A histidine sits in a short loop between two helices of the target, a bacterial IS3/IS911 family transposase (possibly just one domain of it). That loop, the neighboring helices and a basic stretch near the N-terminus formed the site for an antibody Fv. All structures and binding changes here came from a computational model judging predicted interfaces, not from measurements.

Target sequence: MGEAKRKTYAAAFKAKVALEAIRGVKTVNEIGQEHGVHPVQVGQWKKEILEHAGTLFETKRGRETCG

Starting Fv: VH: EVQLVESGGGVVQPGGSLRLSCAASGFTFSDYDMHWVRQAPGKGLEWVSVILVVLGSTYYADSVKGRFSISRDDSKNSLYLQMNSLRTEDTALYYCAKEAGPGYGPSSDTFNVLDVWGQGTTVTVSS VL: QSVLTQPPSASGTPGQRVTISCSGSSSDVGDFRANWYQQLPGTAPKLLIYSNSNRPSGVPDRFSGSKSGTSASLAISGLQSEDEADYYCAAADVYGYLVFGGGTKLTVL

Predicted complex (target, then binder):
């Protein structure tokens, strides 16, 4: 029951939010407020996409998981 | 009445470890993101760490990353800070603090707003 | 070094209005939503203002906040001796991390 209280985010939602942050029209604070996501989490998703964007063009394997 | 009470401070040598606790009461602890903030003697406030209710995600100031670990036990209404590899610059009064709104749900202007603070617990790191 | 800059001190006499500034830059703090904390001597910080201008229940209305761009101000009207304290602004940086200004020691003369 404890894990049922913790929400998870769908991958597509995280990607959408991270791309909004990368576009730079809204700040992570504005994006977090709009989506009900803590700004530090929005900032983390932005960093993850920026750091790992190149992996989309690799042949695969060995991807690092951030936790 | 909403209360936060820190404990576990003390005197340790550099390289040592200490575990701080924060007992929460008067609110639904499991709904709120929780922070540690410290204040070195005669200095200002420095944010240390947050633990989010969503995913249990943790974040740290660069000055403590890799050495400190924040955790919570919702069944005990308790927040913890495990401090390892302590340095003299970690000497401070350590506060736990509660975000003003729940860590999930509708958008609000309360993220990173700390409405309730404990009285702090003192950590001294000296030879 | 804090990304939020406050004057290290401020002073006033009882009954006066004083202001305390808090400055950031758009590259460091983005959308500037300042929170203000009062720390009376020997006590824990207390939330005074959040989201630039909102006053929590129990905070006297002589405390007010405002912002312009990446600069925020705390104003105290009708200054009283019990207002002698340290005042901190806080905001999230561009990655959502909470940061505090260096603090302002207010002296009531």
């Amino acid at each position: 029951m404890g894990e049922a209280k913790r929400k998870t985010y769908a991958a597509a939602f995280k990607a959408k939010v991270a791309l909004e942050a990368i576009r730079g029209v809204k700040t992570v604070n504005e994006i977090g407020q709009e989506h009900g996501v803590h700004p530090v989490q929005v900032g983390q998703w932005k960093k993850e996409i920026l750091e790992h964007a190149g992996t989309l063009f690799e042949t695969k394997r060995g991807r690092e998981t951030c936790g | 009445e909403v209360q936060l009470v820190e404990s576990g401070g003390g005197v340790v040598q550099p390289g040592g470890s200490l575990r701080l606790s924060c007992a929460a009461s008067g609110f639904t602890f499991s709904d709120y993101d929780m922070h540690w903030v410290r204040q070195a003697p005669g200095k200002g406030l420095e944010w240390v760490s947050v633990i989010l209710v969503v995913l249990g995600s943790t974040y740290y100031a660069d000055s403590v990353k890799g050495r400190f670990s924040i955790s919570r036990d919702d069944s005990k209404n308790s927040l913890y800070l495990q401090m390892n590899s302590l340095r003299t610059e970690d000497t401070a009064l350590y506060y736990c603090a509660k975000e003003a709104g729940p860590g999930y749900g509708p958008s609000s202007d309360t993220f990173n707003v700390l409405d309730v603070w404990g009285q702090g617990t003192t950590v001294t790191v000296s030879s | 070094q804090s990304v939020l800059t406050q004057p290290p001190s401020a002073s006033g006499t009882p009954g006066q209005r004083v202001t305390i500034s808090c400055s950031g830059s758009s590259s460091d703090v983005g959308d500037f939503r300042a929170n203000w904390y009062q720390q009376l001597p020997g006590t824990a910080p207390k939330l005074l203002i959040y989201s630039n201008s909102n006053r929590p229940s129990g905070v006297p209305d002589r405390f007010s906040g405002s912002k312009s761009g990446t600069s925020a101000s705390l104003a105290i009207s009708g200054l009283q001796s019990e207002d002698e304290a340290d005042y901190y602004c806080a905001a999230a940086d561009v990655y959502g991390y909470l940061v505090f200004g260096g603090g302002t020691k207010l002296t009531v003369l």

HC and LC mark the antibody's heavy and light chains, each numbered sequentially. Every round modified the best design so far, which I call the template.

Round one put tryptophan in place of HC Tyr59, a CDR-H2 residue that lay against target Val40, Gln41 and Gln44 and hydrogen-bonded to Gln41. The replacement was computed to be strongly unfavorable, and no reliable binding pose emerged. The larger ring probably fitted poorly against this helix, and it lacked tyrosine's hydroxyl.

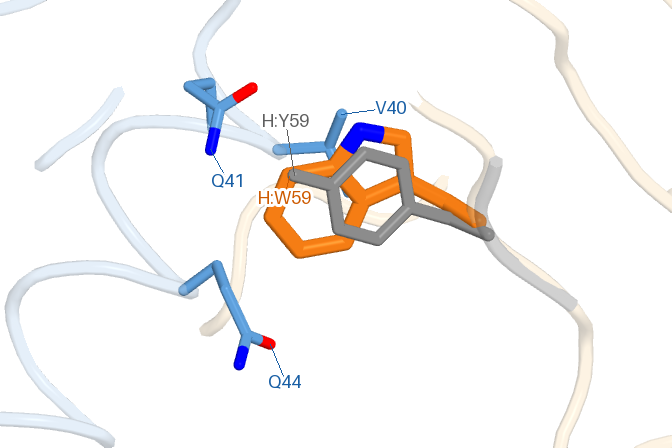
Tryptophan in place of HC Tyr59, overlaid on the template's pose by target Val40, Gln41 and Gln44, with the old side chain gray, the new one orange and the target blue. The close-ups each come from a single predicted structure, whose polar contacts are dashed; the discussion ignores those that don't recur across predictions.

Next came asparagine in place of HC Ser30, which had no consistent target contact from CDR-H1. The computed effect was neutral, and the template stayed. Asparagine found no lasting partner either, so there was apparently little to gain or lose.

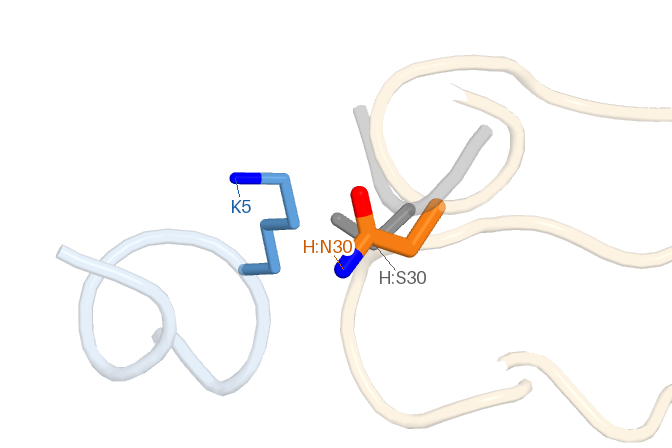
Asparagine in place of HC Ser30, with target Lys5.

Round three combined proline in place of HC Ser107 with aspartate in place of LC Tyr95. The serine, in CDR-H3, touched target Gln33 and Glu34 and hydrogen-bonded to the Gln33 backbone, while the tyrosine, in CDR-L3, rested on target Lys47. Together they were computed to be highly unfavorable, leaving no trustworthy pose. Losing either the serine's bond or the aromatic ring could have been responsible.

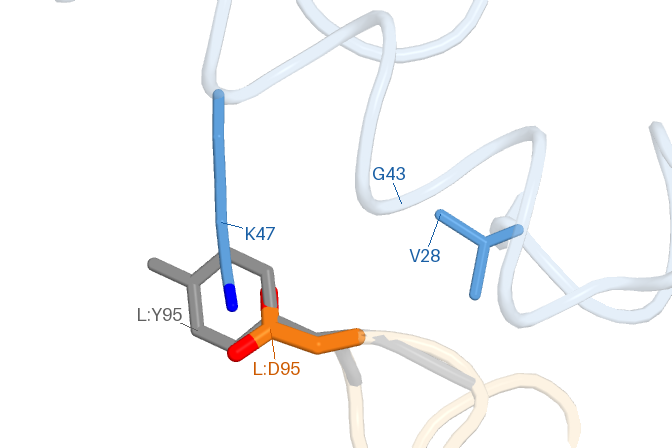
Aspartate in place of LC Tyr95, overlaid on the template's pose near target Val28, Gly43 and Lys47.

Histidine in place of LC Tyr95 then probed the contact with target Lys47 alone. This too was computed to be strongly unfavorable, and the model could not settle on a complex. Tyrosine's broad ring can cover the hydrocarbon part of a lysine, which a smaller, more polar side chain may have failed to do.

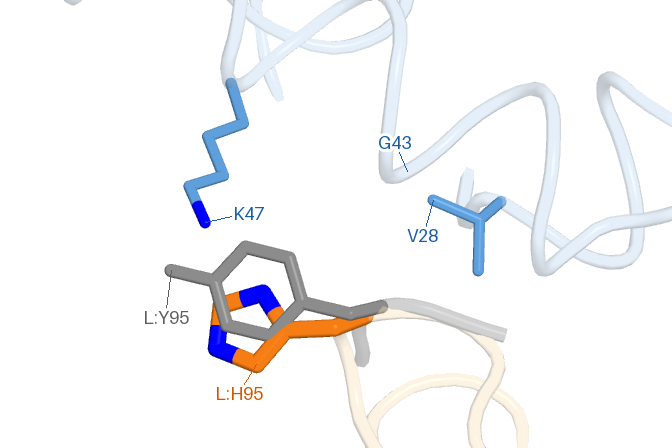
Histidine in place of LC Tyr95, with target Val28, Gly43 and Lys47.

In round five, alanine went in place of HC Gly56, which only grazed target Arg6. Computed binding was essentially unchanged, and the replacement was not kept. Alanine made no regular contact, and a new hydrogen bond from the LC Asp31 backbone to target Thr27 brought no evident benefit.

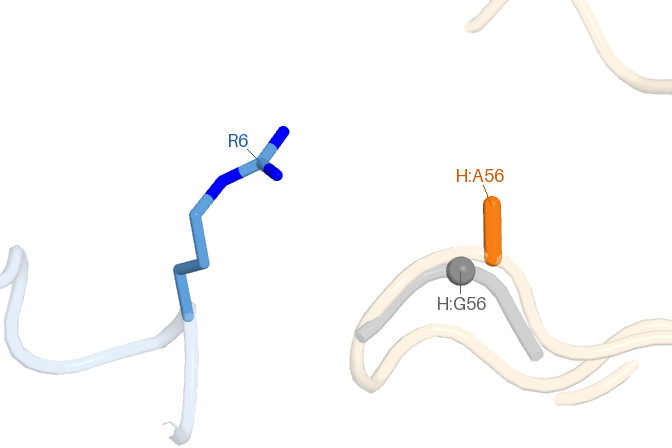
Alanine in place of HC Gly56, with target Arg6.

Round six tried proline in place of HC Val54, which sat against target Lys7 and Tyr9 from CDR-H2. It was computed to be unfavorable. Proline touched target Arg6 and Lys7 but left Tyr9, suggesting that its constrained backbone held the loop less well against the N-terminal stretch.

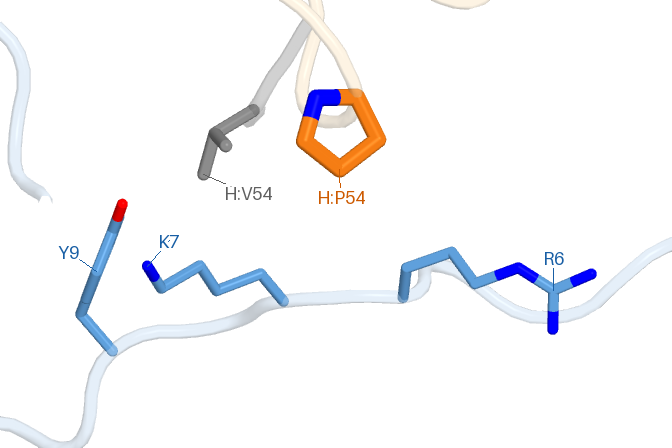
Proline in place of HC Val54, with target Arg6, Lys7 and Tyr9.

Round seven paired tyrosine in place of HC Phe111 with arginine in place of LC Gly30. The phenylalanine, in CDR-H3, covered the target loop from Gly36 to Pro39, and the glycine, in CDR-L1, brushed target Thr27. The pair was computed to be favorable and became the template. Tyrosine kept contact with target Val37, His38 and Pro39 and added a hydrogen bond to the Val37 backbone. The arginine just reached target Val25, and LC Arg33 now leaned on target Asn29. The added bond was a plausible cause, but neither replacement was tested separately.

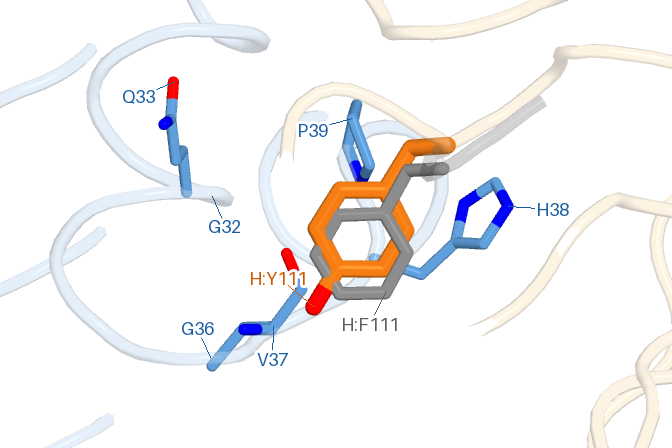
Tyrosine in place of HC Phe111, with target Gly32, Gln33 and Gly36 to Pro39.

Leucine in place of HC Tyr111, the ring on that target loop, followed alongside arginine in place of LC Val94, which lightly touched target Val28 and Lys46. The computed result was strongly unfavorable, with no dependable pose. This round alone could not distinguish loss of the ring from the arrival of a bulky cation.

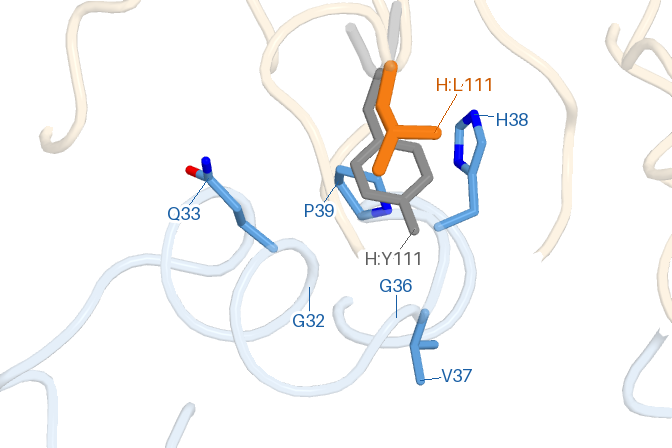
Leucine in place of HC Tyr111, from the double replacement, with target Gly32, Gln33 and Gly36 to Pro39.

Round nine used only leucine in place of HC Tyr111, removing the ring from target Val37, His38 and Pro39. It was again computed to be strongly unfavorable and gave no credible pose, so leucine was enough to cause the damage. Hydrophobicity alone seemed insufficient on a surface suited to a flat ring.

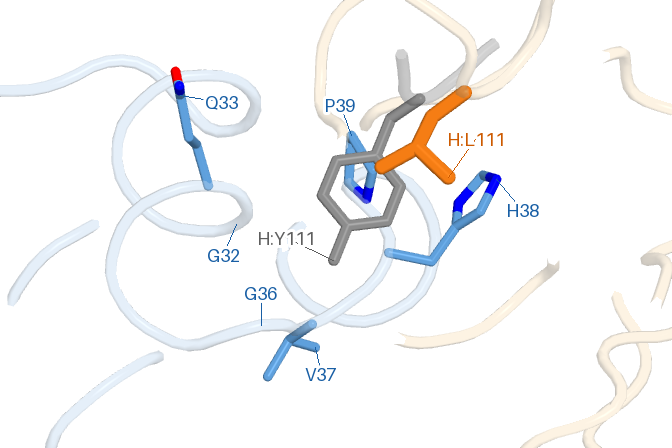
Leucine alone in place of HC Tyr111, with target Gly32, Gln33 and Gly36 to Pro39.

Round ten placed leucine in place of HC Glu99, a CDR-H3 residue hydrogen-bonded to target His38. The change was computed to be severely unfavorable, and the predicted binding mode became uncertain. Leucine cannot accept a side-chain hydrogen bond, so it likely left the histidine without an important partner.

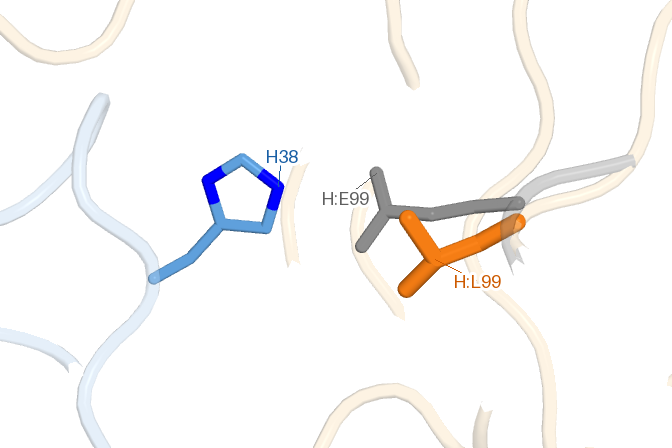
Leucine in place of HC Glu99, overlaid on the template's pose by target His38.

Isoleucine in place of HC Gly56 came next, together with threonine in place of HC Ser108. The glycine had no regular contact in this template, while the serine hydrogen-bonded to target Gln33. The pair was computed to be about neutral and was set aside. Isoleucine engaged nothing, threonine only skimmed Gln33, and HC Ser30 gained a hydrogen bond to target Lys5. A small loss and gain may have canceled.

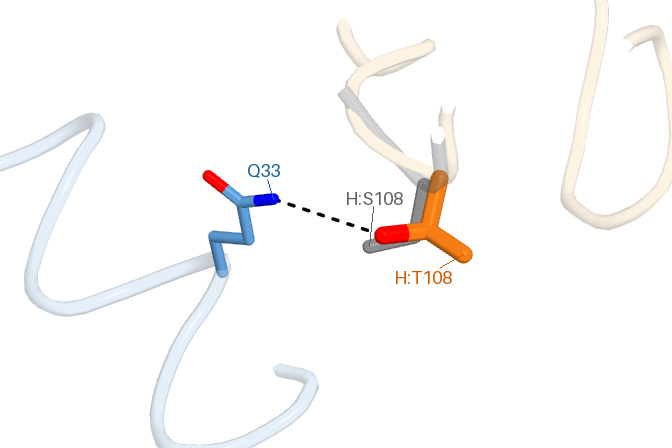
Threonine in place of HC Ser108, with target Gln33.

Round twelve introduced glutamate in place of HC Leu55, which lay along target Lys7, Thr8 and Tyr9. This was computed to be favorable and was carried forward. Glutamate still touched Thr8 and Tyr9, formed a salt bridge with target Lys14, and hydrogen-bonded to the Tyr9 backbone, while its own backbone paired with that of Lys7. LC Arg33 lost its contact with target Asn29. The acid probably suited this basic stretch because it was long enough to preserve packing while reaching polar partners that leucine could not use.

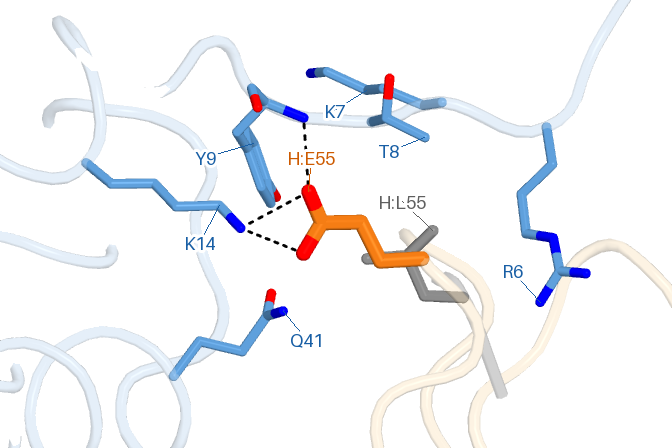
Glutamate in place of HC Leu55, with target Arg6 to Tyr9, Lys14 and Gln41.

Aspartate was then tried in place of HC Asn112, which by now made only glancing contact with target His38. The computation found it unfavorable. Aspartate was just as marginal a contact, and LC Arg33 gained a hydrogen bond to target Asn29, so the contacts did not explain the decline. A second negative charge near the histidine, already partnered by HC Glu99, was one possibility.

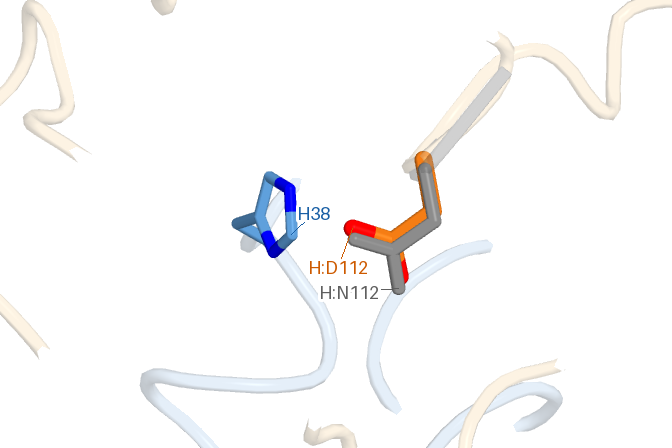
Aspartate in place of HC Asn112, with target His38.

Round fourteen revisited proline in place of HC Val54, still against target Lys7 and Tyr9 but now beside HC Glu55. Once more it was computed to be unfavorable. Proline touched only Lys7, and the glutamate lost its Thr8 contact and its bonds to the Lys7 and Tyr9 backbones. This supported the idea that proline distorted the loop, disturbing its neighbor too.

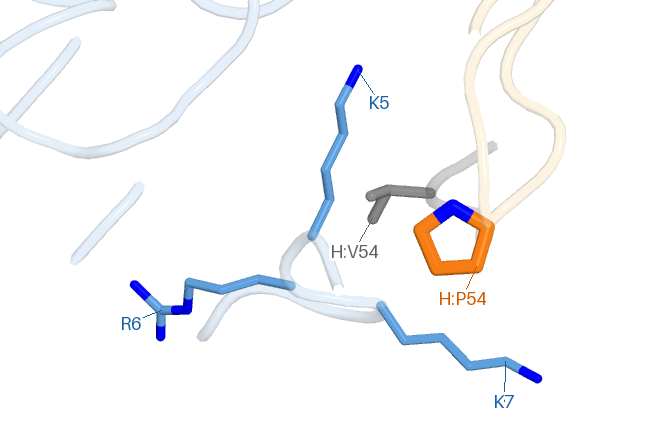
Proline in place of HC Val54, with the template laid onto the new pose by target Lys5, Arg6 and Lys7.

Round fifteen joined leucine in place of LC Arg33, which hydrogen-bonded to target Gln33, with arginine in place of LC Val94, which grazed target Val28. The combination was computed to be strongly unfavorable. Leucine hardly reached target Asn29 and Gln33, and the new arginine remained peripheral. LC Asp31 also left target Glu30, and LC Tyr95 left target Gly43. The light chain seemed to have loosened, though neither replacement could be blamed individually.

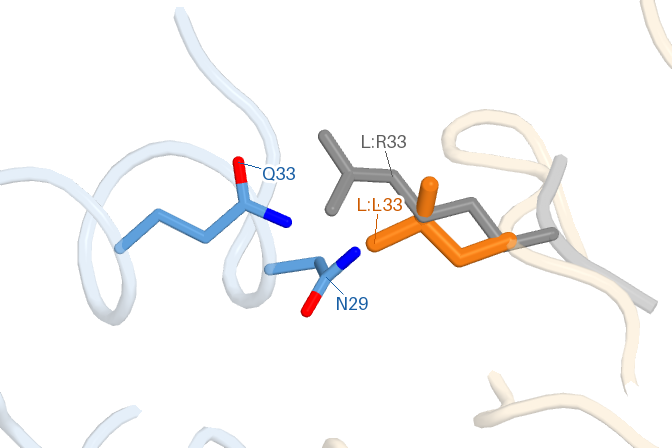
Leucine in place of LC Arg33, with target Asn29 and Gln33.

Round sixteen put asparagine in place of HC Tyr111, the residue covering target Val37, His38 and Pro39. It was computed to be unfavorable, though less so than leucine had been. Asparagine kept His38 and Pro39 but lost both the contact and the hydrogen bond with Val37, while LC Arg33 regained target Asn29. A small, planar amide may have been a partial stand-in for the ring on this partly polar surface.

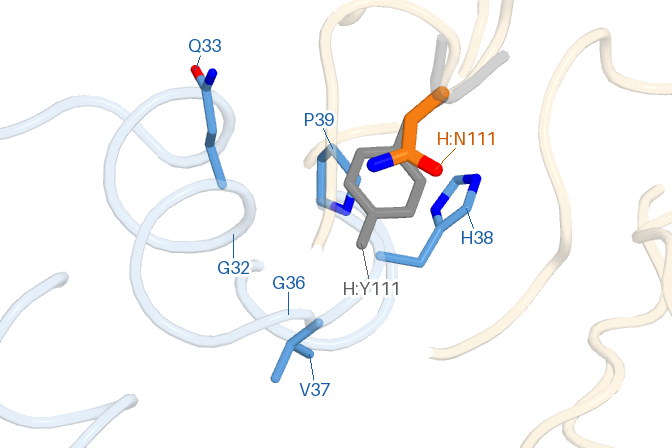
Asparagine in place of HC Tyr111, with target Gly32, Gln33 and Gly36 to Pro39.

Next was arginine in place of HC Leu52, a CDR-H2 residue nestled against target His38 and Gln41. Its computed effect was strongly unfavorable, and no convincing pose remained. A long, charged side chain was probably hard to accommodate at the center of the interface.

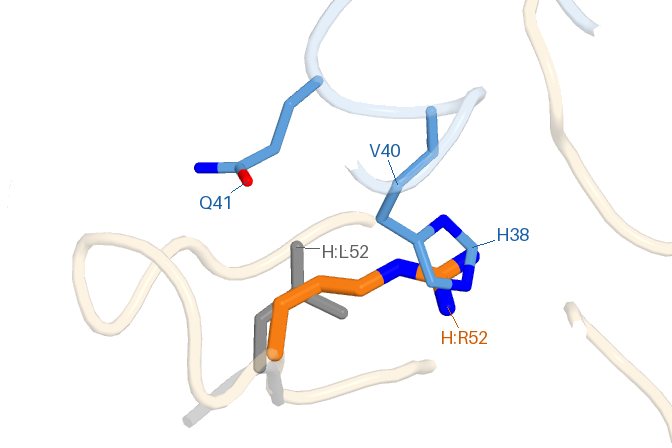
Arginine in place of HC Leu52, overlaid on the template's pose by target His38, Val40 and Gln41.

Round eighteen set aspartate in place of HC Val54, the neighbor of target Lys7 and Tyr9. The replacement was computed to be favorable and was kept. Aspartate retained both contacts and added hydrogen bonds to Tyr9 and the Lys7 backbone, while HC Val53 settled against target Arg6. Unlike proline, it presumably let the loop keep its shape while offering acceptors to a basic, polar surface.

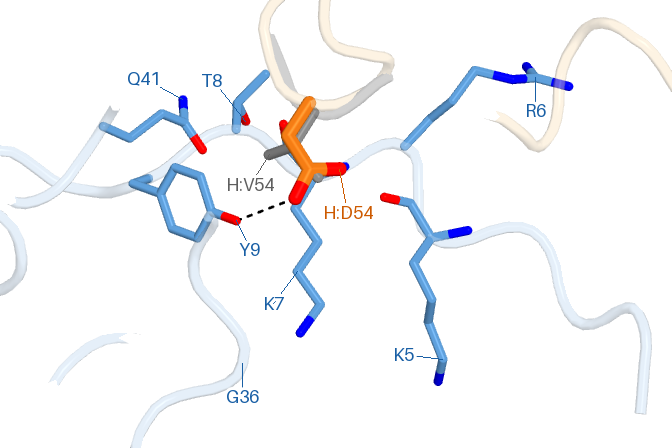
Aspartate in place of HC Val54, with target Lys5 to Tyr9, Gly36 and Gln41.

That design was the best overall, carrying HC Asp54, Glu55 and Tyr111 plus LC Arg30, which now hydrogen-bonded to the target Val25 backbone. Its predicted binding was far more favorable than that of the starting Fv, and its interface was modeled with confidence.

Final Fv: VH: EVQLVESGGGVVQPGGSLRLSCAASGFTFSDYDMHWVRQAPGKGLEWVSVILVDEGSTYYADSVKGRFSISRDDSKNSLYLQMNSLRTEDTALYYCAKEAGPGYGPSSDTYNVLDVWGQGTTVTVSS VL: QSVLTQPPSASGTPGQRVTISCSGSSSDVRDFRANWYQQLPGTAPKLLIYSNSNRPSGVPDRFSGSKSGTSASLAISGLQSEDEADYYCAAADVYGYLVFGGGTKLTVL

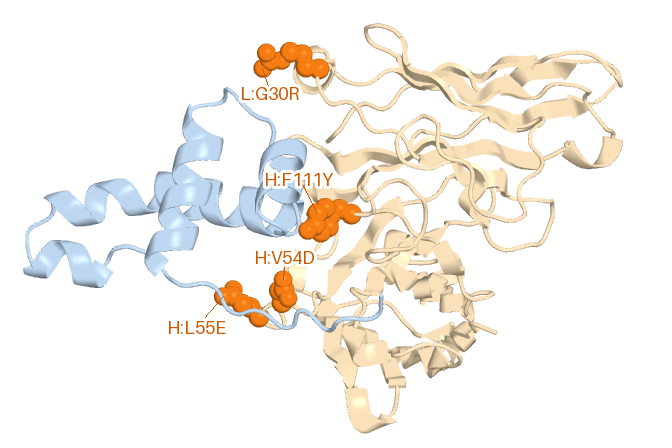
The final complex, with the target pale blue, the Fv pale orange and the side chains that differ from the start as orange spheres.

Around target His38, the predictions favored a hydrogen-bond acceptor at HC 99, a compact hydrophobe at HC 52 and an aromatic ring at HC 111, with tyrosine able to reach the target Val37 backbone. Along target Lys7 to Tyr9 and Lys14, they favored acids at HC 54 and 55 that combined packing with polar bonds. On the helix from target Val40 to Lys47, they preferred the existing tyrosines at HC 59 and LC 95. Keeping a polar partner for target Gln33 at LC 33 also looked prudent, although that evidence came from a double replacement.

The predictions argued against proline at HC 54, aspartate at HC 112, arginine at HC 52, leucine at HC 99, non-aromatic residues at HC 111, and even the aromatic substitutes tried at HC 59 and LC 95. The replacements at HC 30 and 56, on the edge of the site, offered no computed advantage.